Interviewer: What surface does this nanobody cover on its target, a peptidoglycan binding domain-containing protein from Candidatus Levybacteria?

The target sequence: MQQTKKQKLRVKRKKFGLVLMLTGYSILLLTGFSYLVQLRFFPDALISPISKQSFASIAAVLERKKIAYESIEKIDNYYLIRMKDNGEVLIPDKKNLEEQVSSLQLILARLKIEGKTFRRLDFRYEKTVILF

The starting nanobody: QVQLVESGGGLVQAGGSLRLSCAASGYISDDYVFGWFRQAPGKEREGVAAMNGAGDSTLYADSVKGRFTISRDKGKNTVYLQMDSLKPEDTATYYCAAINYPRADDDNIQWGQGTQVTVSS

Predicted structure:
């Protein structure tokens, strides 16, 4: 009769061990899978705050193209870029930033070669508007 | 430092074509801007065409759109201006220019020596 109690206790311990092992395995799988998904599909999300992504994108393109600026401000649906000479550049957030900044690069180079300054370059329209 | 040498100018009849070349010596990165400028006697220098070193953006003067094409051969380190449907008004000295830092005050503009294009009527 003592052997029947021992058998029931052994079965409960085996069931608790199985549950603990399955629970631990599930936690390791979920944690490992989440980590691998984040590394595989969102590598930059682990090192970059989400609040800086839009500014980092336009700032990175400007710096790669060697365009000097004082500040970048997001206003509703466009970026306001203040230049070192107090010129303003307005770039819409819904257009391809790479294309817009490349166009800015060419316009800035032309104006520099021509010896001209500007107060505003506005990219929000079909044609770029230059206010002198 | 980049040195620029233009070639391909000459005399051509109206409606004809010329291709200008601008051979660059030295390192050319994607952040360079290349431009073609022209100056006719008694007129101010004007921009004709520009492109960035990456080749992903171009800019043309309205007077040459559809007739002139700027291009680059990275392998030959050369920038081209294909000029089609030439008009007497296109007669000028054509200059190639390169700028590494368009808005940086301490950058130098690199200029070629110029090549003459004359379009007879």
């Amino acid at each position: 009769m003592q052997q029947t109690k021992k058998q029931k206790l052994r079965v409960k311990r085996k069931k608790f061990g199985l549950v603990l092992m399955l629970t631990g395995y599930s936690i390791l799988l979920l944690t490992g899978f989440s980590y691998l998904v984040q590394l595989r599909f969102f590598p930059d999300a682990l090192i970059s705050p989400i609040s800086k992504q839009s500014f980092a994108s336009i700032a990175a393109v400007l710096e790669r193209k060697k365009i000097a600026y004082e500040s970048i401000e997001k206003i509703d649906n466009y970026y306001l870029i203040r230049m070192k000479d107090n010129g303003e550049v307005l770039i819409p957030d819904k257009k391809n930033l790479e294309e817009q900044v490349s166009s800015l690069q060419l316009i800035l180079a032309r104006l520099k070669i021509e010896g001209k300054t500007f107060r505003r370059l506005d990219f929000r329209y079909e044609k770029t508007v230059i206010l002198f | 430092q980049v040195q620029l040498v233009e070639s391909g100018g000459g005399l051509v009849q109206a409606g004809g074509s010329l291709r200008l070349s601008c051979a660059a010596s030295g390192y050319i990165s994607d952040d360079y801007v290349f431009g073609w400028f022209r100056q006719a006697p008694g007129k101010e220098r004007e921009g004709v065409a520009a492109m960035n070193g990456a080749g992903d953006s171009t800019l043309y003067a309205d007077s040459v759109k559809g007739r002139f094409t700027i291009s680059r051969d990275k392998g030959k380190n050369t920038v081209y201006l294909q000029m089609d449907s030439l008009k007497p008004e296109d007669t000028a000295t054509y200059y190639c220019a390169a700028i590494n830092y368009p808005r940086a005050d301490d950058d130098n503009i690199q200029w070629g020596q110029g090549t003459q294009v004359t379009v007879s009527s």

Designer: It covers a helix face running from target S102 to I113, plus a neighbouring patch around K66. All structures here are modelled, so every effect on binding is a prediction, not a measurement. Numbering is sequential along each chain.

Interviewer: Binder N100, in CDR3, grazes target K66. True or false: N100->D is predicted to cost some binding.

Designer: False; predicted binding is retained. D100 makes no lasting contact, while binder F37, Y101 and P102 gain packing on target E114, A109 and K66, respectively. The start remains the running best, since only improvements carry forward.

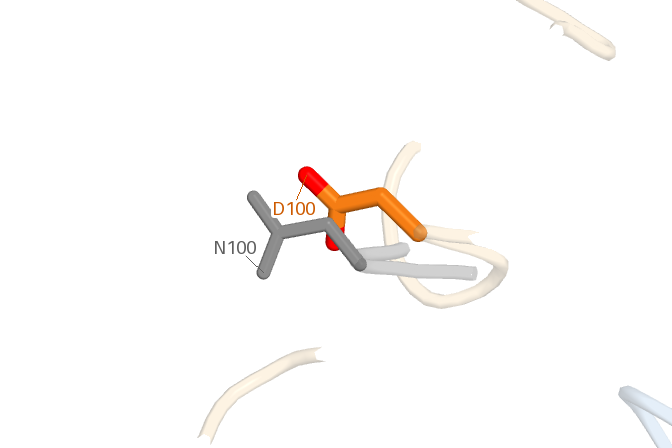
N100->D, with no target residue near enough to draw; close-ups show old side chains gray, new ones orange and target residues blue. Dashes in these pictures mark polar contacts in a single prediction; some don't hold up in repeat predictions, and the text doesn't count them.

Interviewer: Binder S57 rests on target S102, P102 brushes K66 and K112, and D105 skims K112. How does S57->L/P102->E/D105->G alter recognition?

Designer: Predicted recognition worsens. No reliable pose emerges, so contacts cannot say which mutation is responsible.

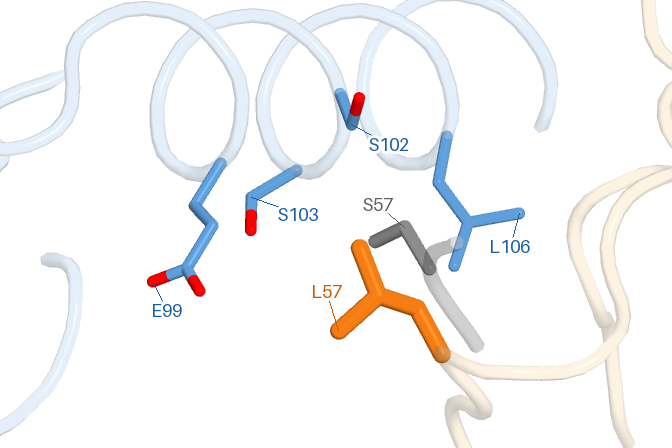
S57->L beside target E99, S102, S103 and L106.

Interviewer: Binder D30 has no stable partner, N52 hydrogen-bonds to target Q105, and D56 grazes K65 and S102. What does D30->Q/N52->L/D56->Q do to the complex's strength?

Designer: It is predicted to weaken it, and the placement becomes uncertain. Leucine cannot form asparagine's side-chain hydrogen bond, but two negative charges also go, so the cause is open.

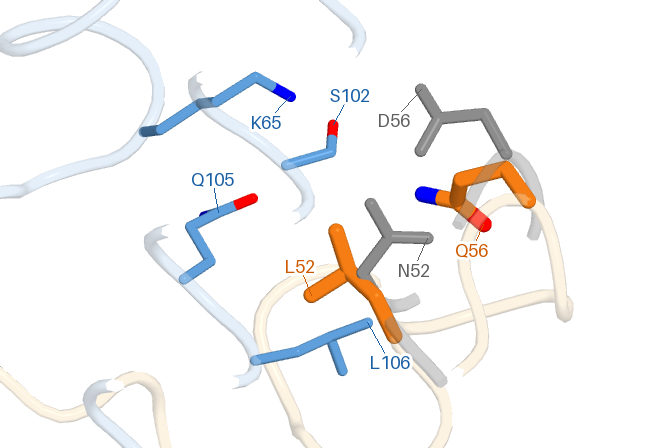
N52->L/D56->Q with target K65, S102, Q105 and L106.

Interviewer: Binder P102 only brushes target K66 and K112. Does the P102->F design bind less well than the running best?

Designer: No, about as well in the model. The ring settles against K66, apparently adding too little to matter.

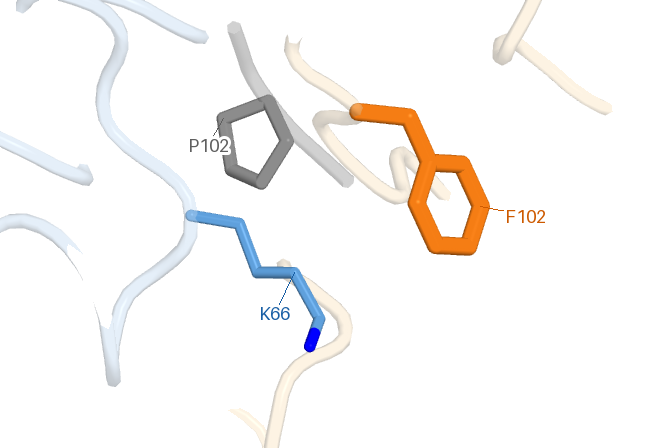
P102->F near target K66, with the old binder overlaid on the new pose.

Interviewer: Binder S57, in CDR2, lies against target S102. Would S57->T disrupt binding?

Designer: No, predicted binding looks undisturbed. Threonine keeps S102 and reaches L106; one extra methyl is probably too small a change.

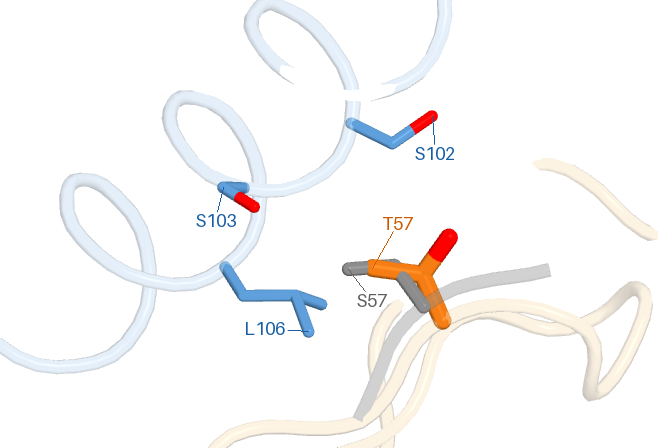
S57->T beside target S102, S103 and L106.

Interviewer: Binder V33 sits on target Q105, L106 and A109, P102 grazes K66 and K112, and A104 skims K112. Does V33->D/P102->L/A104->G improve binding, or is it a liability?

Designer: It's a predicted liability, with no dependable pose. A charge against that largely nonpolar patch is plausibly costly, though V33->D isn't isolated.

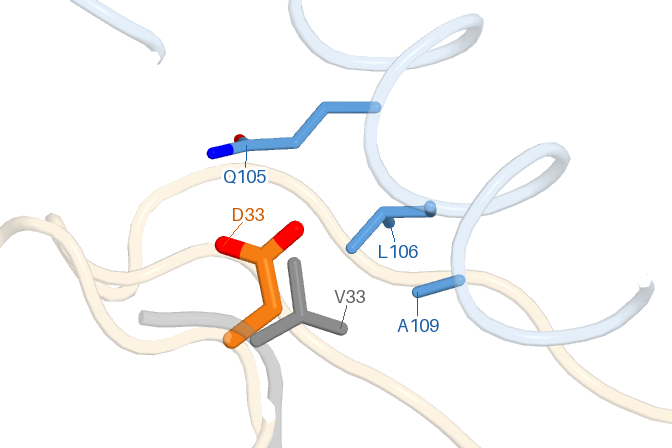
V33->D overlaid on the earlier pose, with target Q105, L106 and A109.

Interviewer: Binder I99, in CDR3, contacts target A109 and K112. True or false: I99->L would cost some binding.

Designer: False; modelled binding holds. Leucine meets A109 and I113, seemingly trading one nonpolar contact for another.

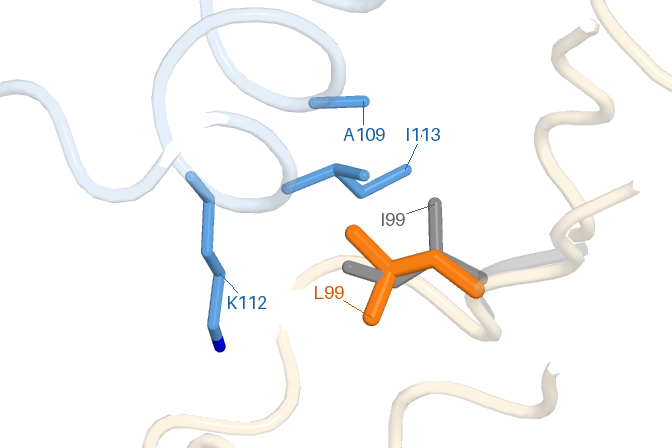
I99->L with target A109, K112 and I113.

Interviewer: Binder N52, in CDR2, hydrogen-bonds to target Q105. How does N52->S alter recognition?

Designer: Predicted recognition is essentially unchanged. Serine lies against S102 and L106, and the backbones of binder D30 and G53 now bond to Q105. Binder L59 loses target L106 and binder W111 loses I113, so gains and losses may cancel.

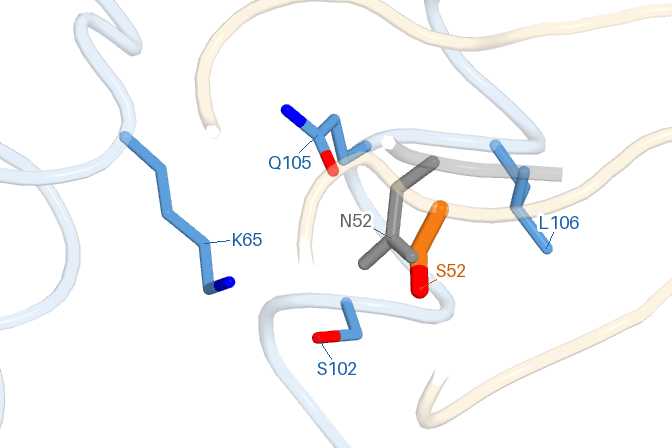
N52->S among target K65, S102, Q105 and L106.

Interviewer: Binder I109, in CDR3, leans on target I113. What does I109->L do to the strength of the complex?

Designer: It strengthens the modelled complex and becomes the running best. L109 touches both K112 and I113, and binder L59 gains target R110. Leucine branches farther from the backbone, which may help it reach the lysine's nonpolar stem.

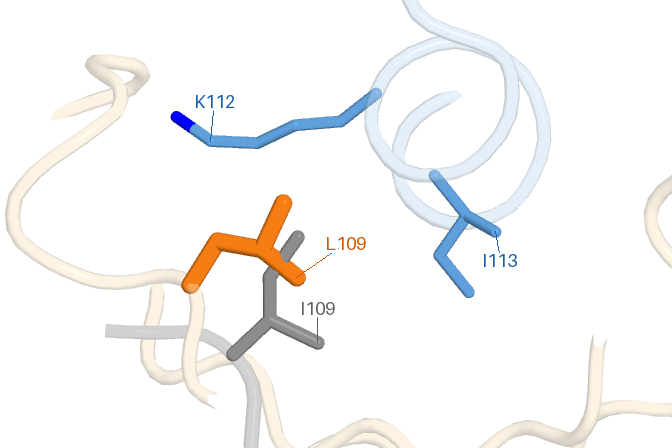
I109->L beside target K112 and I113.

Interviewer: Binder L59 now contacts target L106, I107 and R110. Binder Y101 lies on target L108 and A109, hydrogen-bonding to the L108 backbone, and binder D106 salt-bridges K112. Does L59->F/Y101->R/D106->I bind less well than the running best?

Designer: Yes, less well by prediction, and without a trustworthy pose. Removing the salt bridge and adding positive charge near lysines could both hurt, but the mutations can't be separated.

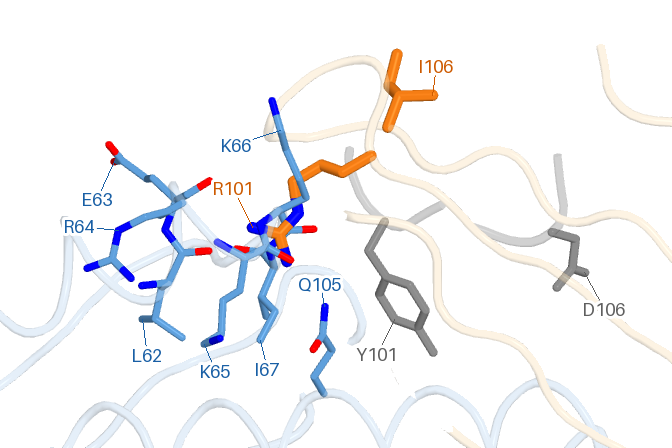
Y101->R/D106->I overlaid on the earlier pose, with target L62 through I67 and Q105.

Interviewer: Binder S57 now skims target S102 and L106, A97 touches I113, and Y101 holds L108 and A109. Would S57->G/A97->P/Y101->R disrupt binding?

Designer: Yes, predicted binding suffers. P97 keeps I113, but G57 only brushes L106, R101 merely grazes K66 and K112, and binder V33 loses L106. The lost packing probably outweighs the gains, which include a salt bridge from binder D56 to target K65.

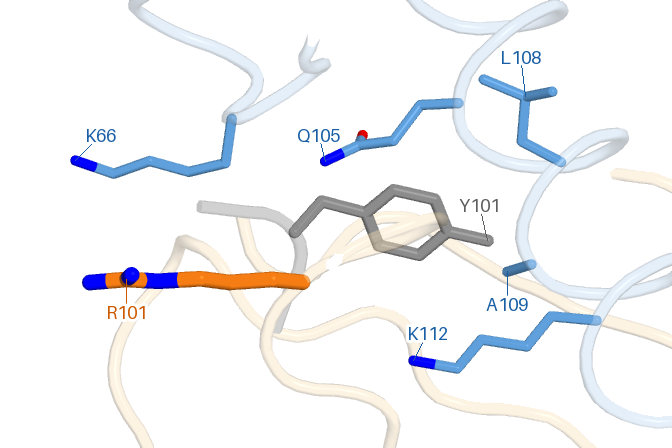
Y101->R with target K66, Q105, L108, A109 and K112.

Interviewer: Binder Y101 holds target L108 and A109, P102 grazes K66 and A68, and R103 skims A68. Is Y101->G/P102->F/R103->Y an improvement or a liability?

Designer: It improves predicted binding greatly and becomes the running best. F102 forms backbone-to-backbone hydrogen bonds with target K66 and A68 and nestles against I67, Q105, L108 and A109. Target K66 also gets packing from Y103, a salt bridge from binder D31 and a hydrogen bond from N100, while G101 hardly touches it. P102->F alone was neutral in the starting design, so context seems to matter: glycine may free room and flexibility for the ring to take over tyrosine's site.

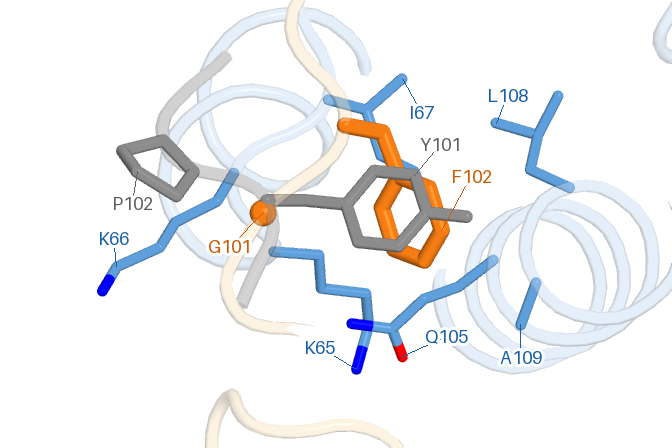
Y101->G/P102->F with target K66, I67, Q105, L108 and A109, the old binder overlaid on the new pose.

Interviewer: Binder I28, in CDR1, has no steady partner. True or false: I28->T would cost some binding.

Designer: False; binding is expected to hold. Threonine makes no stable contact either, suggesting the position lies outside the interface.

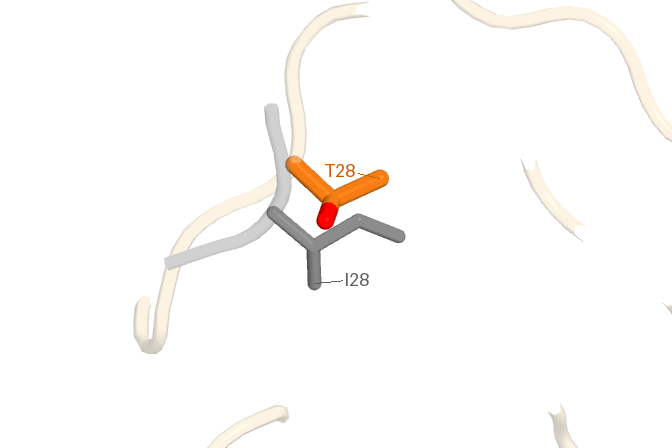
I28->T, with no target residue close enough to draw.

Interviewer: Binder D31 salt-bridges target K66, L59 contacts L106 and I107, and I99 covers A109, K112 and I113. How does D31->E/L59->W/I99->Y alter recognition?

Designer: Predicted recognition worsens sharply. E31 keeps the bridge, but W59 shifts to R110 and Y99 loses I113. Binder F102 loses L108 and its backbone bond to K66. Despite new CDR2 contacts, the bulky rings may be levering the binder out of place.

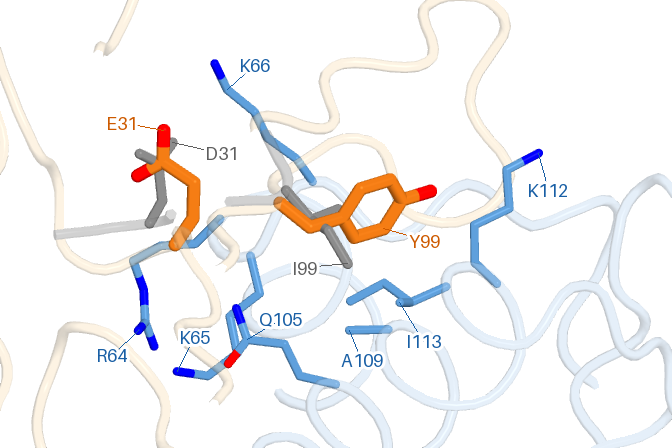
D31->E/I99->Y with target K66, Q105, A109, K112 and I113.

Interviewer: Binder N52 now lightly touches target S102, Q105 and L106. What does N52->Y do to the complex's strength?

Designer: It weakens the predicted complex greatly. Tyrosine rests against Q105, which doesn't explain the loss. Since serine was tolerated earlier, space here may be limited.

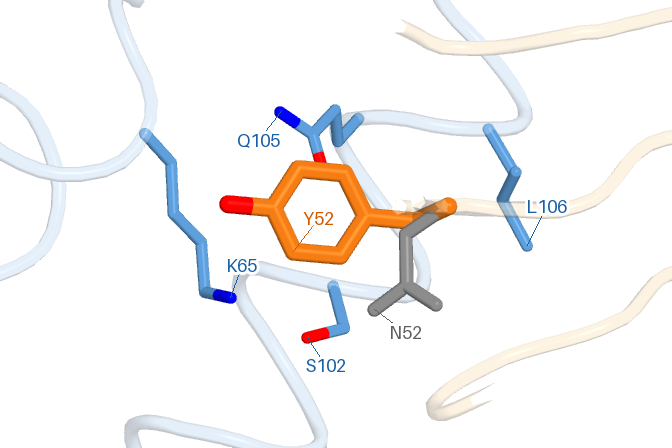
N52->Y among target K65, S102, Q105 and L106.

Interviewer: Binder L59 contacts target L106 and I107, F102 spans the K66 loop and the helix, and Y103 lies on K66. Does L59->T/F102->E/Y103->G bind less well than the running best?

Designer: Yes, far less well in the model. T59 keeps only L106, E102 just grazes K66, and G103 skims K112. Losing F102's packing and backbone bonds is a likely contributor, though all three positions shed contacts.

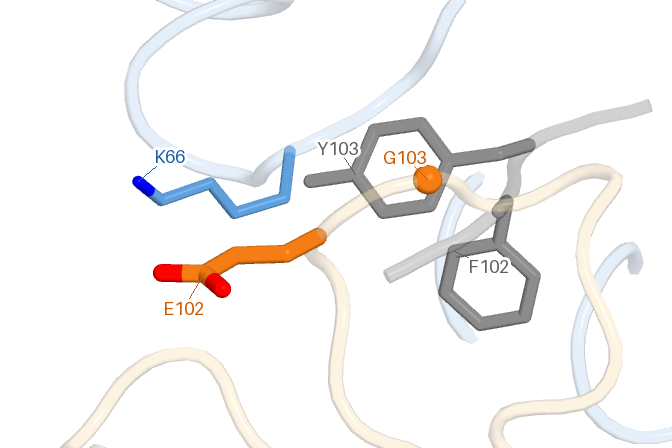
F102->E/Y103->G near target K66, with the old binder overlaid on the new pose.

Interviewer: Binder S57 brushes target S102 and L106, F102 sits between loop and helix, and Y103 touches K66. Would S57->W/F102->Y/Y103->E disrupt binding?

Designer: Yes, predicted binding is severely disrupted, leaving no reliable pose. A hydroxyl may fit poorly in F102's largely nonpolar site, but either other mutation could be responsible.

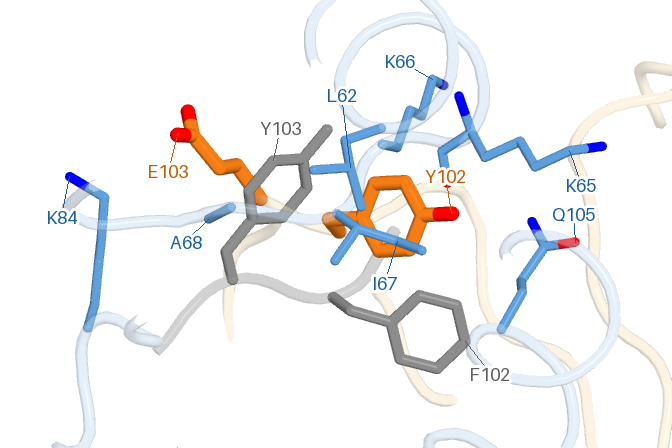
F102->Y/Y103->E overlaid on the earlier pose, with target K66, I67, A68, K84 and Q105.

Interviewer: Binder D31, in CDR1, touches and salt-bridges target K66. Does D31->E alone improve binding, or is it a liability?

Designer: Neither; it's predicted to be neutral. Glutamate keeps both contacts and adds a backbone hydrogen bond to Q105, so either acid seems to serve. That points to L59->W, I99->Y or both in the earlier triple mutation.

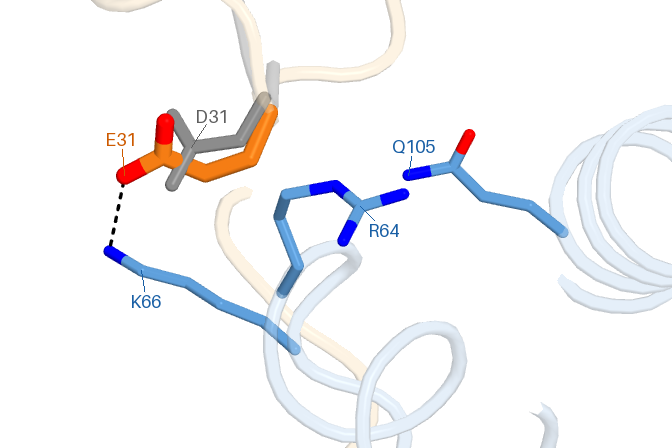
D31->E with target R64, K66 and Q105.

Interviewer: Which design is best overall?

Designer: The one carrying Y101->G/P102->F/R103->Y/I109->L. It is predicted to bind far better than the start, with moderate confidence in its interface.

Its sequence: QVQLVESGGGLVQAGGSLRLSCAASGYISDDYVFGWFRQAPGKEREGVAAMNGAGDSTLYADSVKGRFTISRDKGKNTVYLQMDSLKPEDTATYYCAAINGFYADDDNLQWGQGTQVTVSS

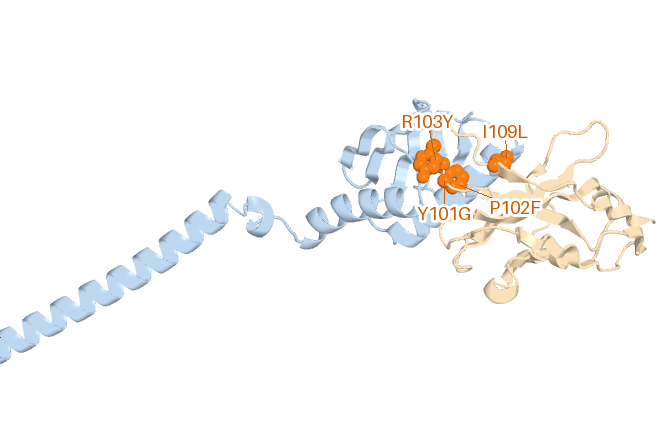
The final complex, with the target pale blue, the binder pale orange and side chains that differ from the start as orange spheres.

Interviewer: What does this target want from a binder?

Designer: The predictions favor modest nonpolar side chains along the helix: binder V33 and L59 around target L106, and binder A97, I99 and L109, joined by framework F37, around target I113. They favor phenylalanine at binder 102, flanked by glycine and tyrosine, packing between helix and loop while its backbone pairs with target K66 and A68. An acid at binder 31 complements K66.

They disfavor a large ring at binder 52. Less certainly, because those mutations came in groups, they argue against bulky aromatics at binder 59 and 99, acids at 33 and 102, and arginine at 101.